A binder for this site on a MarR-family transcriptional regulator from Lachnospiraceae has to cover a largely helical surface where nonpolar side chains lie beside lysines, arginines and acidic residues. Shielding the nonpolar groups from water is favorable, but burying a charge without a partner is costly.

Target sequence: MKERSIRIKMEKDDSLHGKFVQLTHLYYRNTFKILSETGIHPKQIPLLILLDKRDGMSQKEISEELHISAPTVAVSMKRMEKAGIIERRNDEHDQRMVRIYLTAQGKEMIEKSRKCVEENEKMVFSGFSESEMCLMKRFFDQMIKNLGGDDKHHCCM

Starting minibinder, with 67 residues and three helices: MTLEEATEFYEAAMRFAERVASEASSSKGLFTAVFLFSFAHNYGEKLEEVLRGEMTLEEFEAFISDI

In silico complex, binder last:
Amino acid sequence: MKERSIRIKMEKDDSLHGKFVQLTHLYYRNTFKILSETGIHPKQIPLLILLDKRDGMSQKEISEELHISAPTVAVSMKRMEKAGIIERRNDEHDQRMVRIYLTAQGKEMIEKSRKCVEENEKMVFSGFSESEMCLMKRFFDQMIKNLGGDDKHHCCM
Amino acid sequence: MTLEEATEFYEAAMRFAERVASEASSSKGLFTAVFLFSFAHNYGEKLEEVLRGEMTLEEFEAFISDI
């Protein structure tokens, strides 16, 4: 009864705070669903993004950056290599050190997923006039500023 | 993995997402941050189910395991 009552009350909250929480939850959940449908296994997302930003990392560096055990990284890398998403190369200066690189297929998978997310965002922001979109950006900018953010990419001003 | 390790991974994923977002200077960088926050959000939701006893750690590991 208590947990059900709390859930029902939150679902009926029509406040700005309630709408913000609901929007954020739905946005991230829907984005996650789209990523899963494009062939990226959800658990691989942090590894793929890390390698896209910083190619040529060792397994130890990956384990340290993501705070997951070395055996877990090794299993994931082996599976991703078998899938053709990554490749391993010996280090140029130390042939005993193995560096991990995204393949062309791995990079293409990330780019495909990015495009899918972009299209989903167009749907999320659909139904607004151009002036409404401009106003919404100004509202977001004000809220970001109120929270100590620095908005460097104004488009309406 | 242990519950402790799963929690540490969640926190690391959140820190990584925040770093990517704070460093983003382009639309591509911001979408990358959305990927990471989306992962962390859903991972955290499943981890909360484990903490509440609604999901076993074994079921959680199946959710997050590689194919």

All structures and binding outcomes here are computed predictions, and none has been measured in an experiment. Each design mutates the template, meaning the best sequence so far, and is compared with it.

## Design 1: position 16

Mutating phenylalanine 16 to isoleucine leaves predicted binding about the same. In helix 1, Phe16 rests against the target's Ile49, Leu50 and Leu66, whereas isoleucine only grazes target Leu50, Glu65 and Leu66. The ring apparently contributes less than its contacts suggest. A tie does not replace the template, so Phe16 stays.

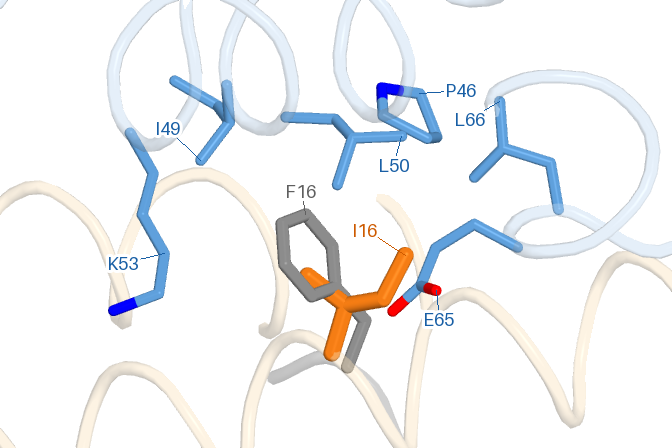
Phenylalanine 16 (old side chain, gray) to isoleucine (new, orange), with target residues including Ile49, Leu50 and Leu66 in blue. These views use one predicted model apiece and draw its polar contacts as dashes; only those that persist from model to model count as bonds in the text.

## Design 2: positions 38 and 64

Serine 38 to leucine, together with isoleucine 64 to tyrosine, scores below the template. Ser38 in helix 2 sits against the target's Tyr28, Thr31 and Phe32, and Ile64 in helix 3 meets target Lys43. Larger side chains might crowd these spots, but neither can be placed reliably, so the cause remains open.

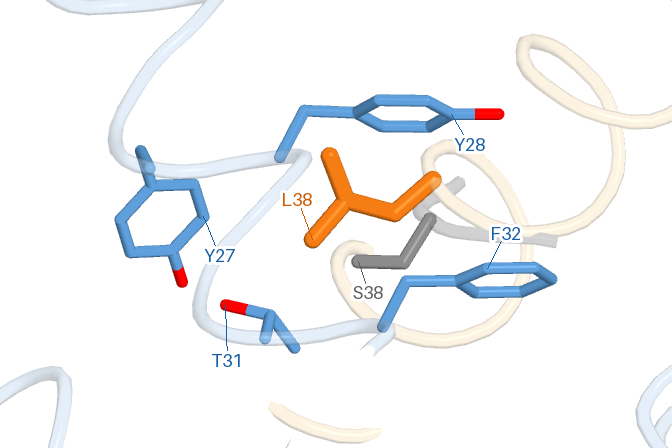
Serine 38 to leucine, with target Tyr28, Thr31 and Phe32.

## Design 3: position 28

Lysine 28 to methionine is predicted to be damaging. Lys28 in helix 2 lies against the target's Arg114, so removing one of two neighboring positive charges might look helpful. The mutant's modelled position is too uncertain for contacts to explain the loss.

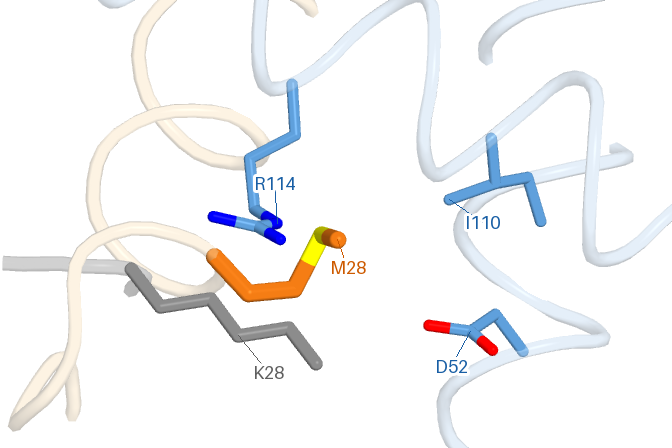
Lysine 28 to methionine, with target Asp52, Ile110 and Arg114.

## Design 4: positions 16 and 38

With phenylalanine 16 to leucine and serine 38 to asparagine, the design is predicted to bind worse. The original residues contact the target's Ile49 and Tyr28 patches, respectively, and neither replacement has a dependable placement. Since position 16 tolerates isoleucine, suspicion leans toward Asn38, though this pair cannot settle it.

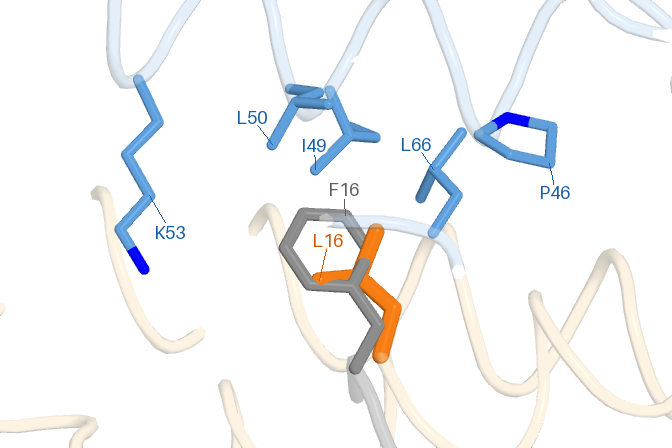
Phenylalanine 16 to leucine, with target Ile49, Leu50 and Leu66.

## Design 5: position 32

Threonine 32 to aspartate scores above the template and is carried forward. This helix 2 residue keeps its contact with the target's Ile49 and adds salt bridges to target Lys53 and Arg114. It also comes near the negative charge of target Asp52, which now pairs with the binder's Lys28. The new attractions probably outweigh that repulsion.

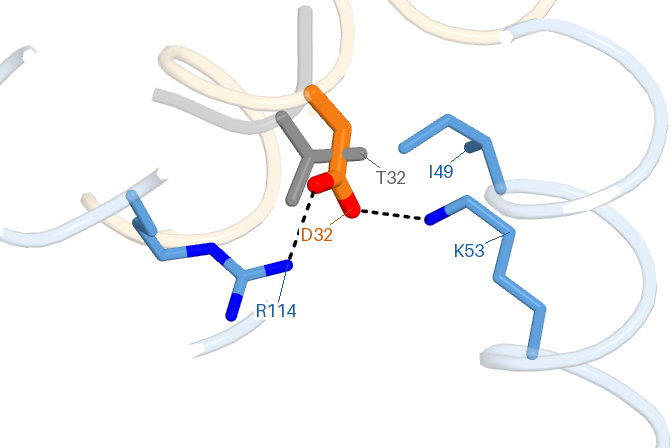
Threonine 32 to aspartate, with target Ile49, Lys53 and Arg114.

## Design 6: position 12

Alanine 12 to glycine is predicted to be tolerated, without a gain. In the current template, this helix 1 alanine only brushes the target's Leu66 and His67. Glycine makes similarly faint contact with both and with target Ile68, so the methyl group seems to add little.

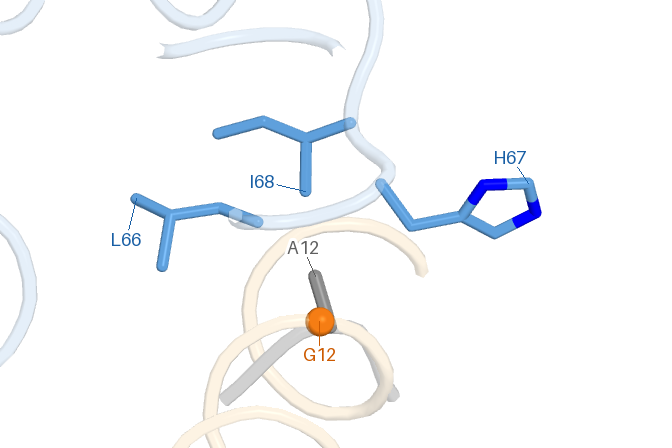
Alanine 12 to glycine, with target Leu66, His67 and Ile68.

## Design 7: positions 12 and 45

Combining alanine 12 to tyrosine with glutamate 45 to serine scores level with the template. Tyr12 settles against the target's Glu65 and Leu66, while Ser45 in helix 2 gives up a faint contact with target His25. Either both mutations matter little or their effects cancel, and neither is kept.

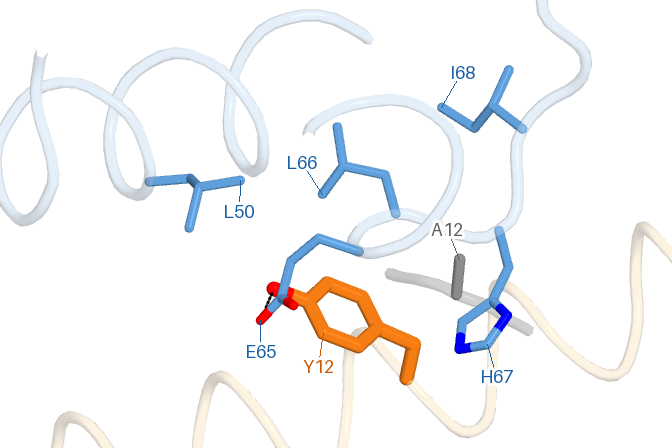
Alanine 12 to tyrosine, with target Glu65, Leu66 and His67.

## Design 8: position 20

Changing valine 20 to aspartate gives a design predicted to bind worse. Val20 in helix 1 leans on the target's Lys53, and aspartate turns that contact into a salt bridge. The binder's Glu5, Glu8 and Arg15 gain contacts, but its Phe31 loses target Arg114. A salt bridge must repay the cost of stripping water from its charges, and this one may fall short or may shift the binder unfavorably.

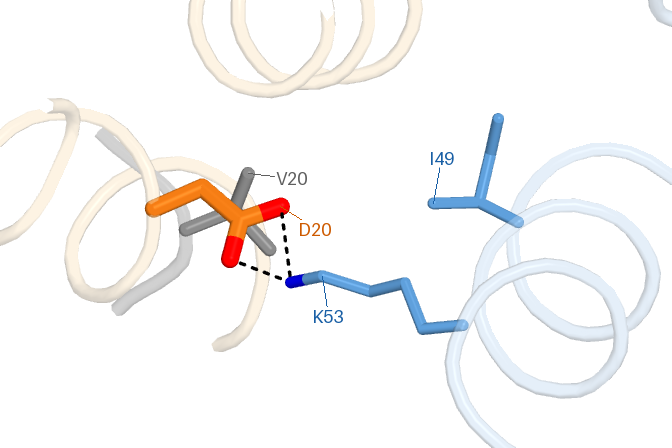
Valine 20 to aspartate, with target Ile49 and Lys53.

## Design 9: position 31

Phenylalanine 31 to glutamine is predicted to be neutral. The helix 2 ring lies across the target's Arg114, Val117, Glu118 and Glu121, while glutamine just skims the three charged residues. Covering so polar a patch with an aromatic ring may earn little.

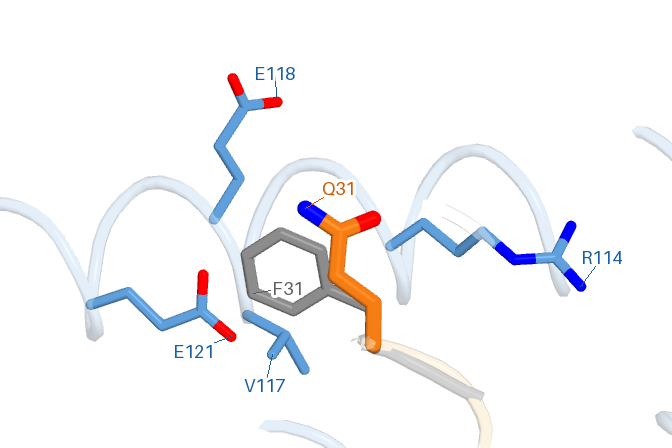
Phenylalanine 31 to glutamine, with target Arg114, Val117, Glu118 and Glu121.

## Design 10: positions 35 and 63

Phenylalanine 35 to leucine, paired with phenylalanine 63 to tyrosine, scores far above the template, and both are carried forward. In helix 2, leucine meets the same target residues as the ring it replaces: Leu35, Ile49, Ser113, Arg114 and Val117. In helix 3, Tyr63 lightly touches target Phe32, where Phe63 has no stable contact in the template.

Elsewhere, the binder's Val34 trades target Thr31 for Val117, its Ser65 gains a backbone hydrogen bond to target Lys43, and its Phe16 and Phe31 lose some packing. The smaller leucine may let helix 2 seat better, but neither mutation is tried alone, so the credit belongs to the pair.

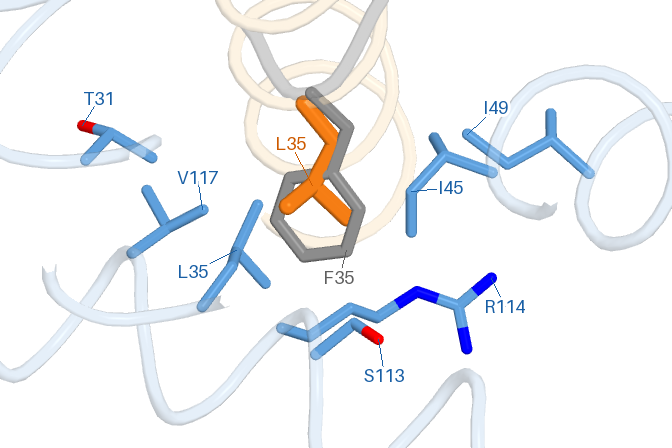
Binder phenylalanine 35 to leucine, with target Leu35, Ile49, Ser113, Arg114 and Val117.

## Design 11: position 49

Glutamate 49 to phenylalanine is predicted to be severely damaging. Neither side chain at this helix 2 position holds a lasting contact with the target, yet the binder's Glu45, Ser65 and Ile67 lose hydrogen bonds to target His25, Lys43 and His41, respectively. The effect looks indirect, and local contacts do not explain it.

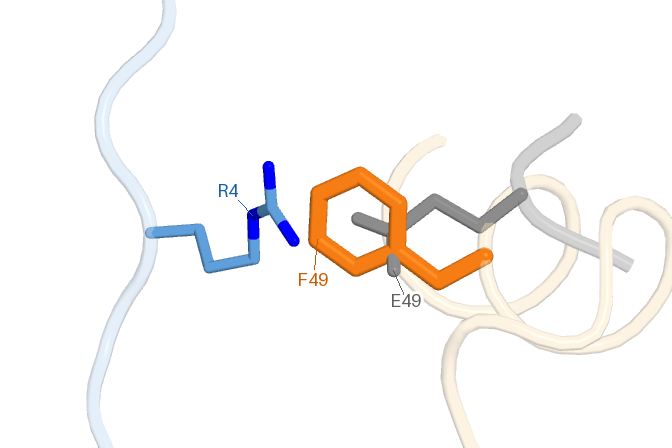
Glutamate 49 to phenylalanine, with target Arg4.

## Design 12: position 67

Shortening isoleucine 67 to valine scores far below the template. At the binder's tail, Ile67 rests on the target's Phe32 and makes a backbone hydrogen bond to target His41. Valine only brushes target Arg79, and the bond from binder Ser65 to target Lys43 also disappears. Losing one carbon seems enough to dislodge the tail.

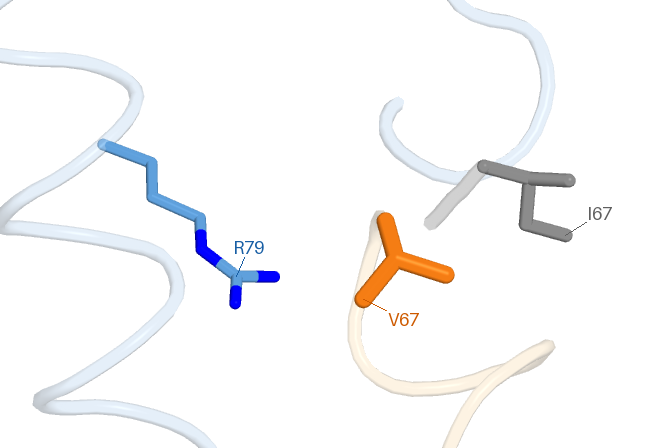
Isoleucine 67 to valine, with target Arg79 and the old binder laid onto the new pose.

## Design 13: positions 34 and 49

The design carrying valine 34 to threonine and glutamate 49 to arginine is predicted to bind much worse. Thr34 in helix 2 retains valine's contacts with the target's Tyr27 and Val117, Arg49 finds no steady partner, and binder Ser65 again loses its hydrogen bond. A hydroxyl in a nonpolar spot could be costly, but design 11 suggests that losing Glu49 may be enough.

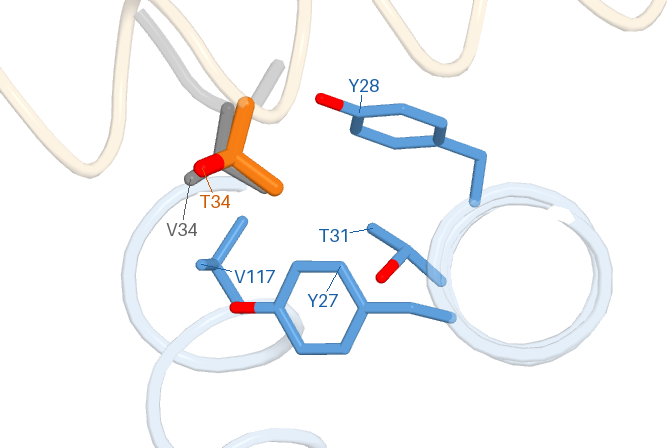
Valine 34 to threonine, with target Tyr27, Thr31 and Val117.

## Design 14: position 39

Phenylalanine 39 to valine is predicted to be advantageous and joins the template. The helix 2 ring contacts the target's Pro42, Lys43 and Pro46, whereas valine keeps only the prolines. The binder's Tyr43 and Tyr63 now press against target Lys43, with Tyr63 making a backbone hydrogen bond to it. The smaller residue plausibly makes room for this arrangement, which appears to outweigh contacts lost by binder Leu36, Glu45 and Ser65.

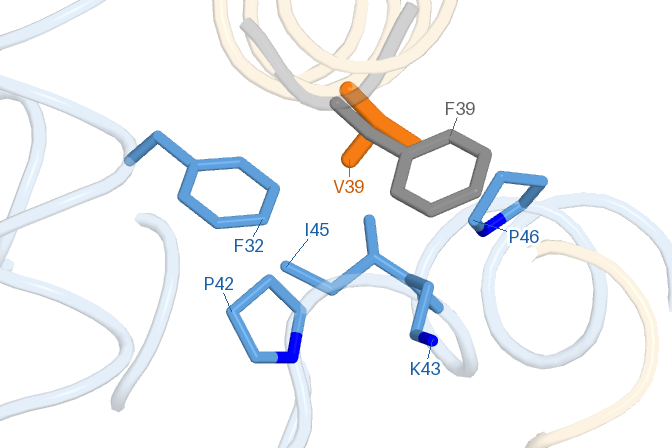
Phenylalanine 39 to valine, with target Pro42, Lys43 and Pro46.

## Design 15: positions 38 and 66

Serine 38 to tyrosine plus aspartate 66 to tyrosine scores far below the template. Tyr38 reaches beyond the target's Tyr28 and Thr31 to its Phe32, Leu35 and Pro42, but the binder's Leu35 and Phe37 lose target Ile49 and Tyr28. In the tail, Tyr66 keeps a backbone hydrogen bond to target Lys43 but exchanges a salt bridge with target Arg79 for simple packing. Crowding, the lost charge pair or both could be responsible.

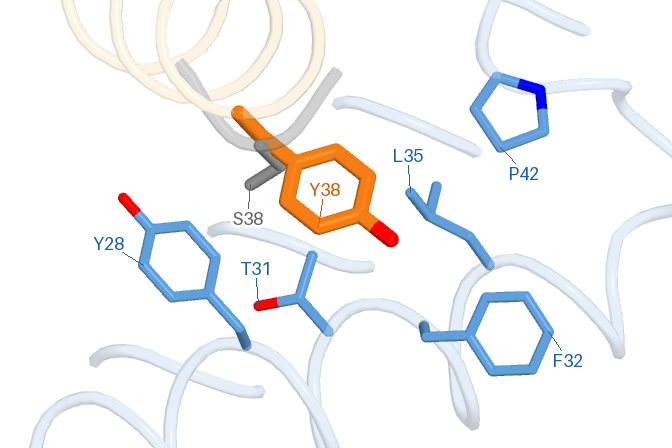
Serine 38 to tyrosine, with target Tyr28, Thr31, Phe32, Leu35 and Pro42.

## Design 16: position 42

Asparagine 42 to aspartate makes no clear difference to predicted binding. These similarly shaped residues both lie against the target's Phe32 from helix 2, suggesting that the contact does not depend on the amide.

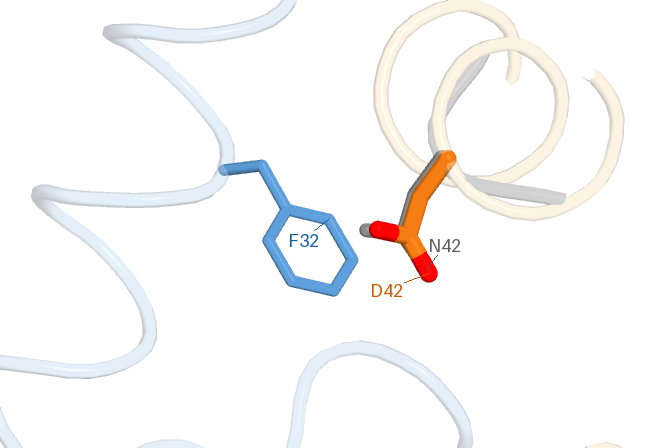
Asparagine 42 to aspartate, with target Phe32.

## Design 17: position 45

Glutamate 45 to glutamine scores on a par with the template. Glu45 now forms a salt bridge with the target's Arg29, while glutamine merely grazes target His25. As the serine in design 7 also suggests, this position appears not to need a charge.

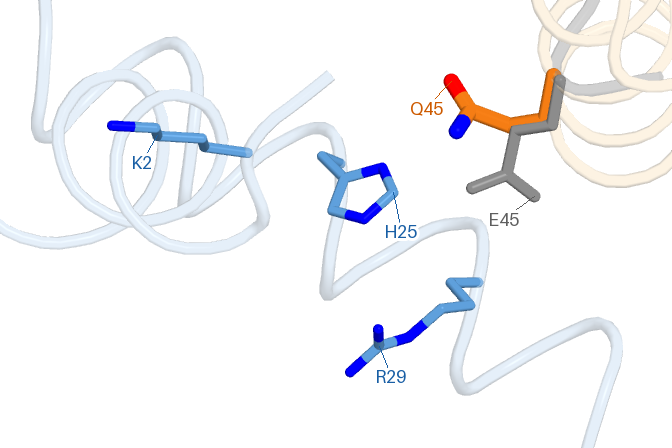
Glutamate 45 to glutamine, with target His25 and Arg29.

## Design 18: positions 31 and 42

Phenylalanine 31 to leucine and asparagine 42 to valine are predicted to be tolerated together. Leu31 preserves contacts with the target's Arg114, Val117 and Glu118, and Val42 stays on target Phe32. The binder's Val39 also reaches that ring, and its Glu45 hydrogen-bonds to target His25. These additions bring no clear benefit, so the template stands.

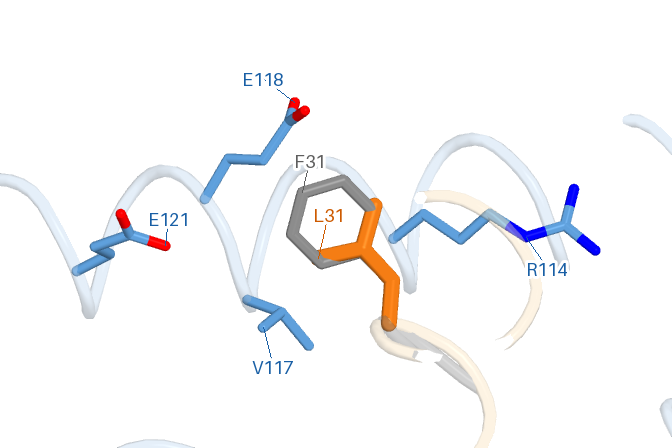
Phenylalanine 31 to leucine, with target Arg114, Val117 and Glu118.

## Design 19: position 31

On its own, phenylalanine 31 to leucine scores about the same as the template and is not kept. Leucine again covers the target's Arg114, Val117 and Glu118, as the ring does. Isolating this mutation suggests that Val42 in design 18 is close to neutral too.

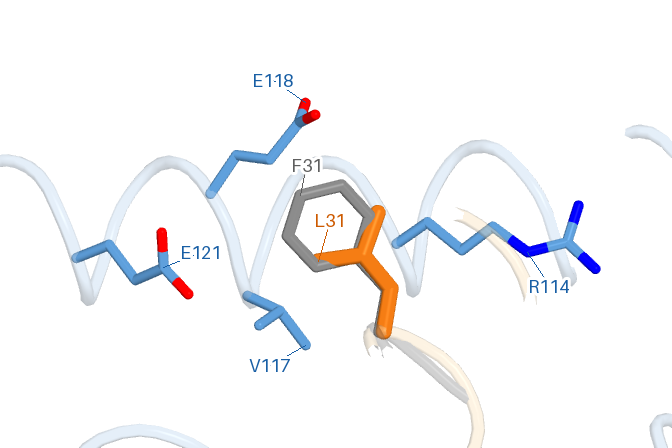
Phenylalanine 31 to leucine alone, with target Arg114, Val117, Glu118 and Glu121.

## What the predictions favor

Design 14 ranks best overall. It is predicted to bind far better than the starting sequence, with a confidently modelled interface. It carries threonine 32 to aspartate, phenylalanine 35 to leucine, phenylalanine 39 to valine and phenylalanine 63 to tyrosine.

Final sequence: MTLEEATEFYEAAMRFAERVASEASSSKGLFDAVLLFSVAHNYGEKLEEVLRGEMTLEEFEAYISDI

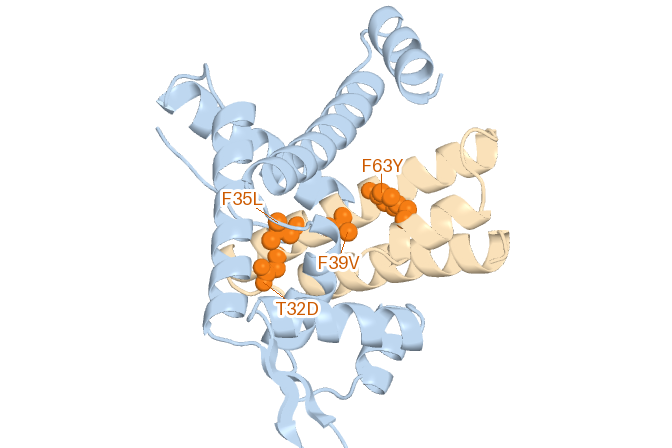
The final complex, with the target pale blue, the binder pale orange and side chains that differ from the start as orange spheres.

Helix 2 carries most of the modelled interface, and the predictions favor moderately sized aliphatic side chains at its center. Binder Val39 suits the target's Pro42 and Pro46, while binder Leu35, favored together with Tyr63, fits among target Leu35, Ile45, Ile49 and Val117. Beside this core, they favor aspartate at binder position 32, within reach of target Arg114.

They also favor keeping the binder's Val20, Lys28, Glu49 and Ile67, although the role of Glu49 is unexplained. A small serine at 38, nonpolar residues at 34 and 64, and an acid at 66 are the safer choices, on evidence from paired mutations only. Binder positions 12, 16, 31, 42 and 45 accept some variation without gain. The changes to avoid are an aspartate at 20, replacement of Glu49, a shorter side chain at 67 and, probably, extra bulk at 38.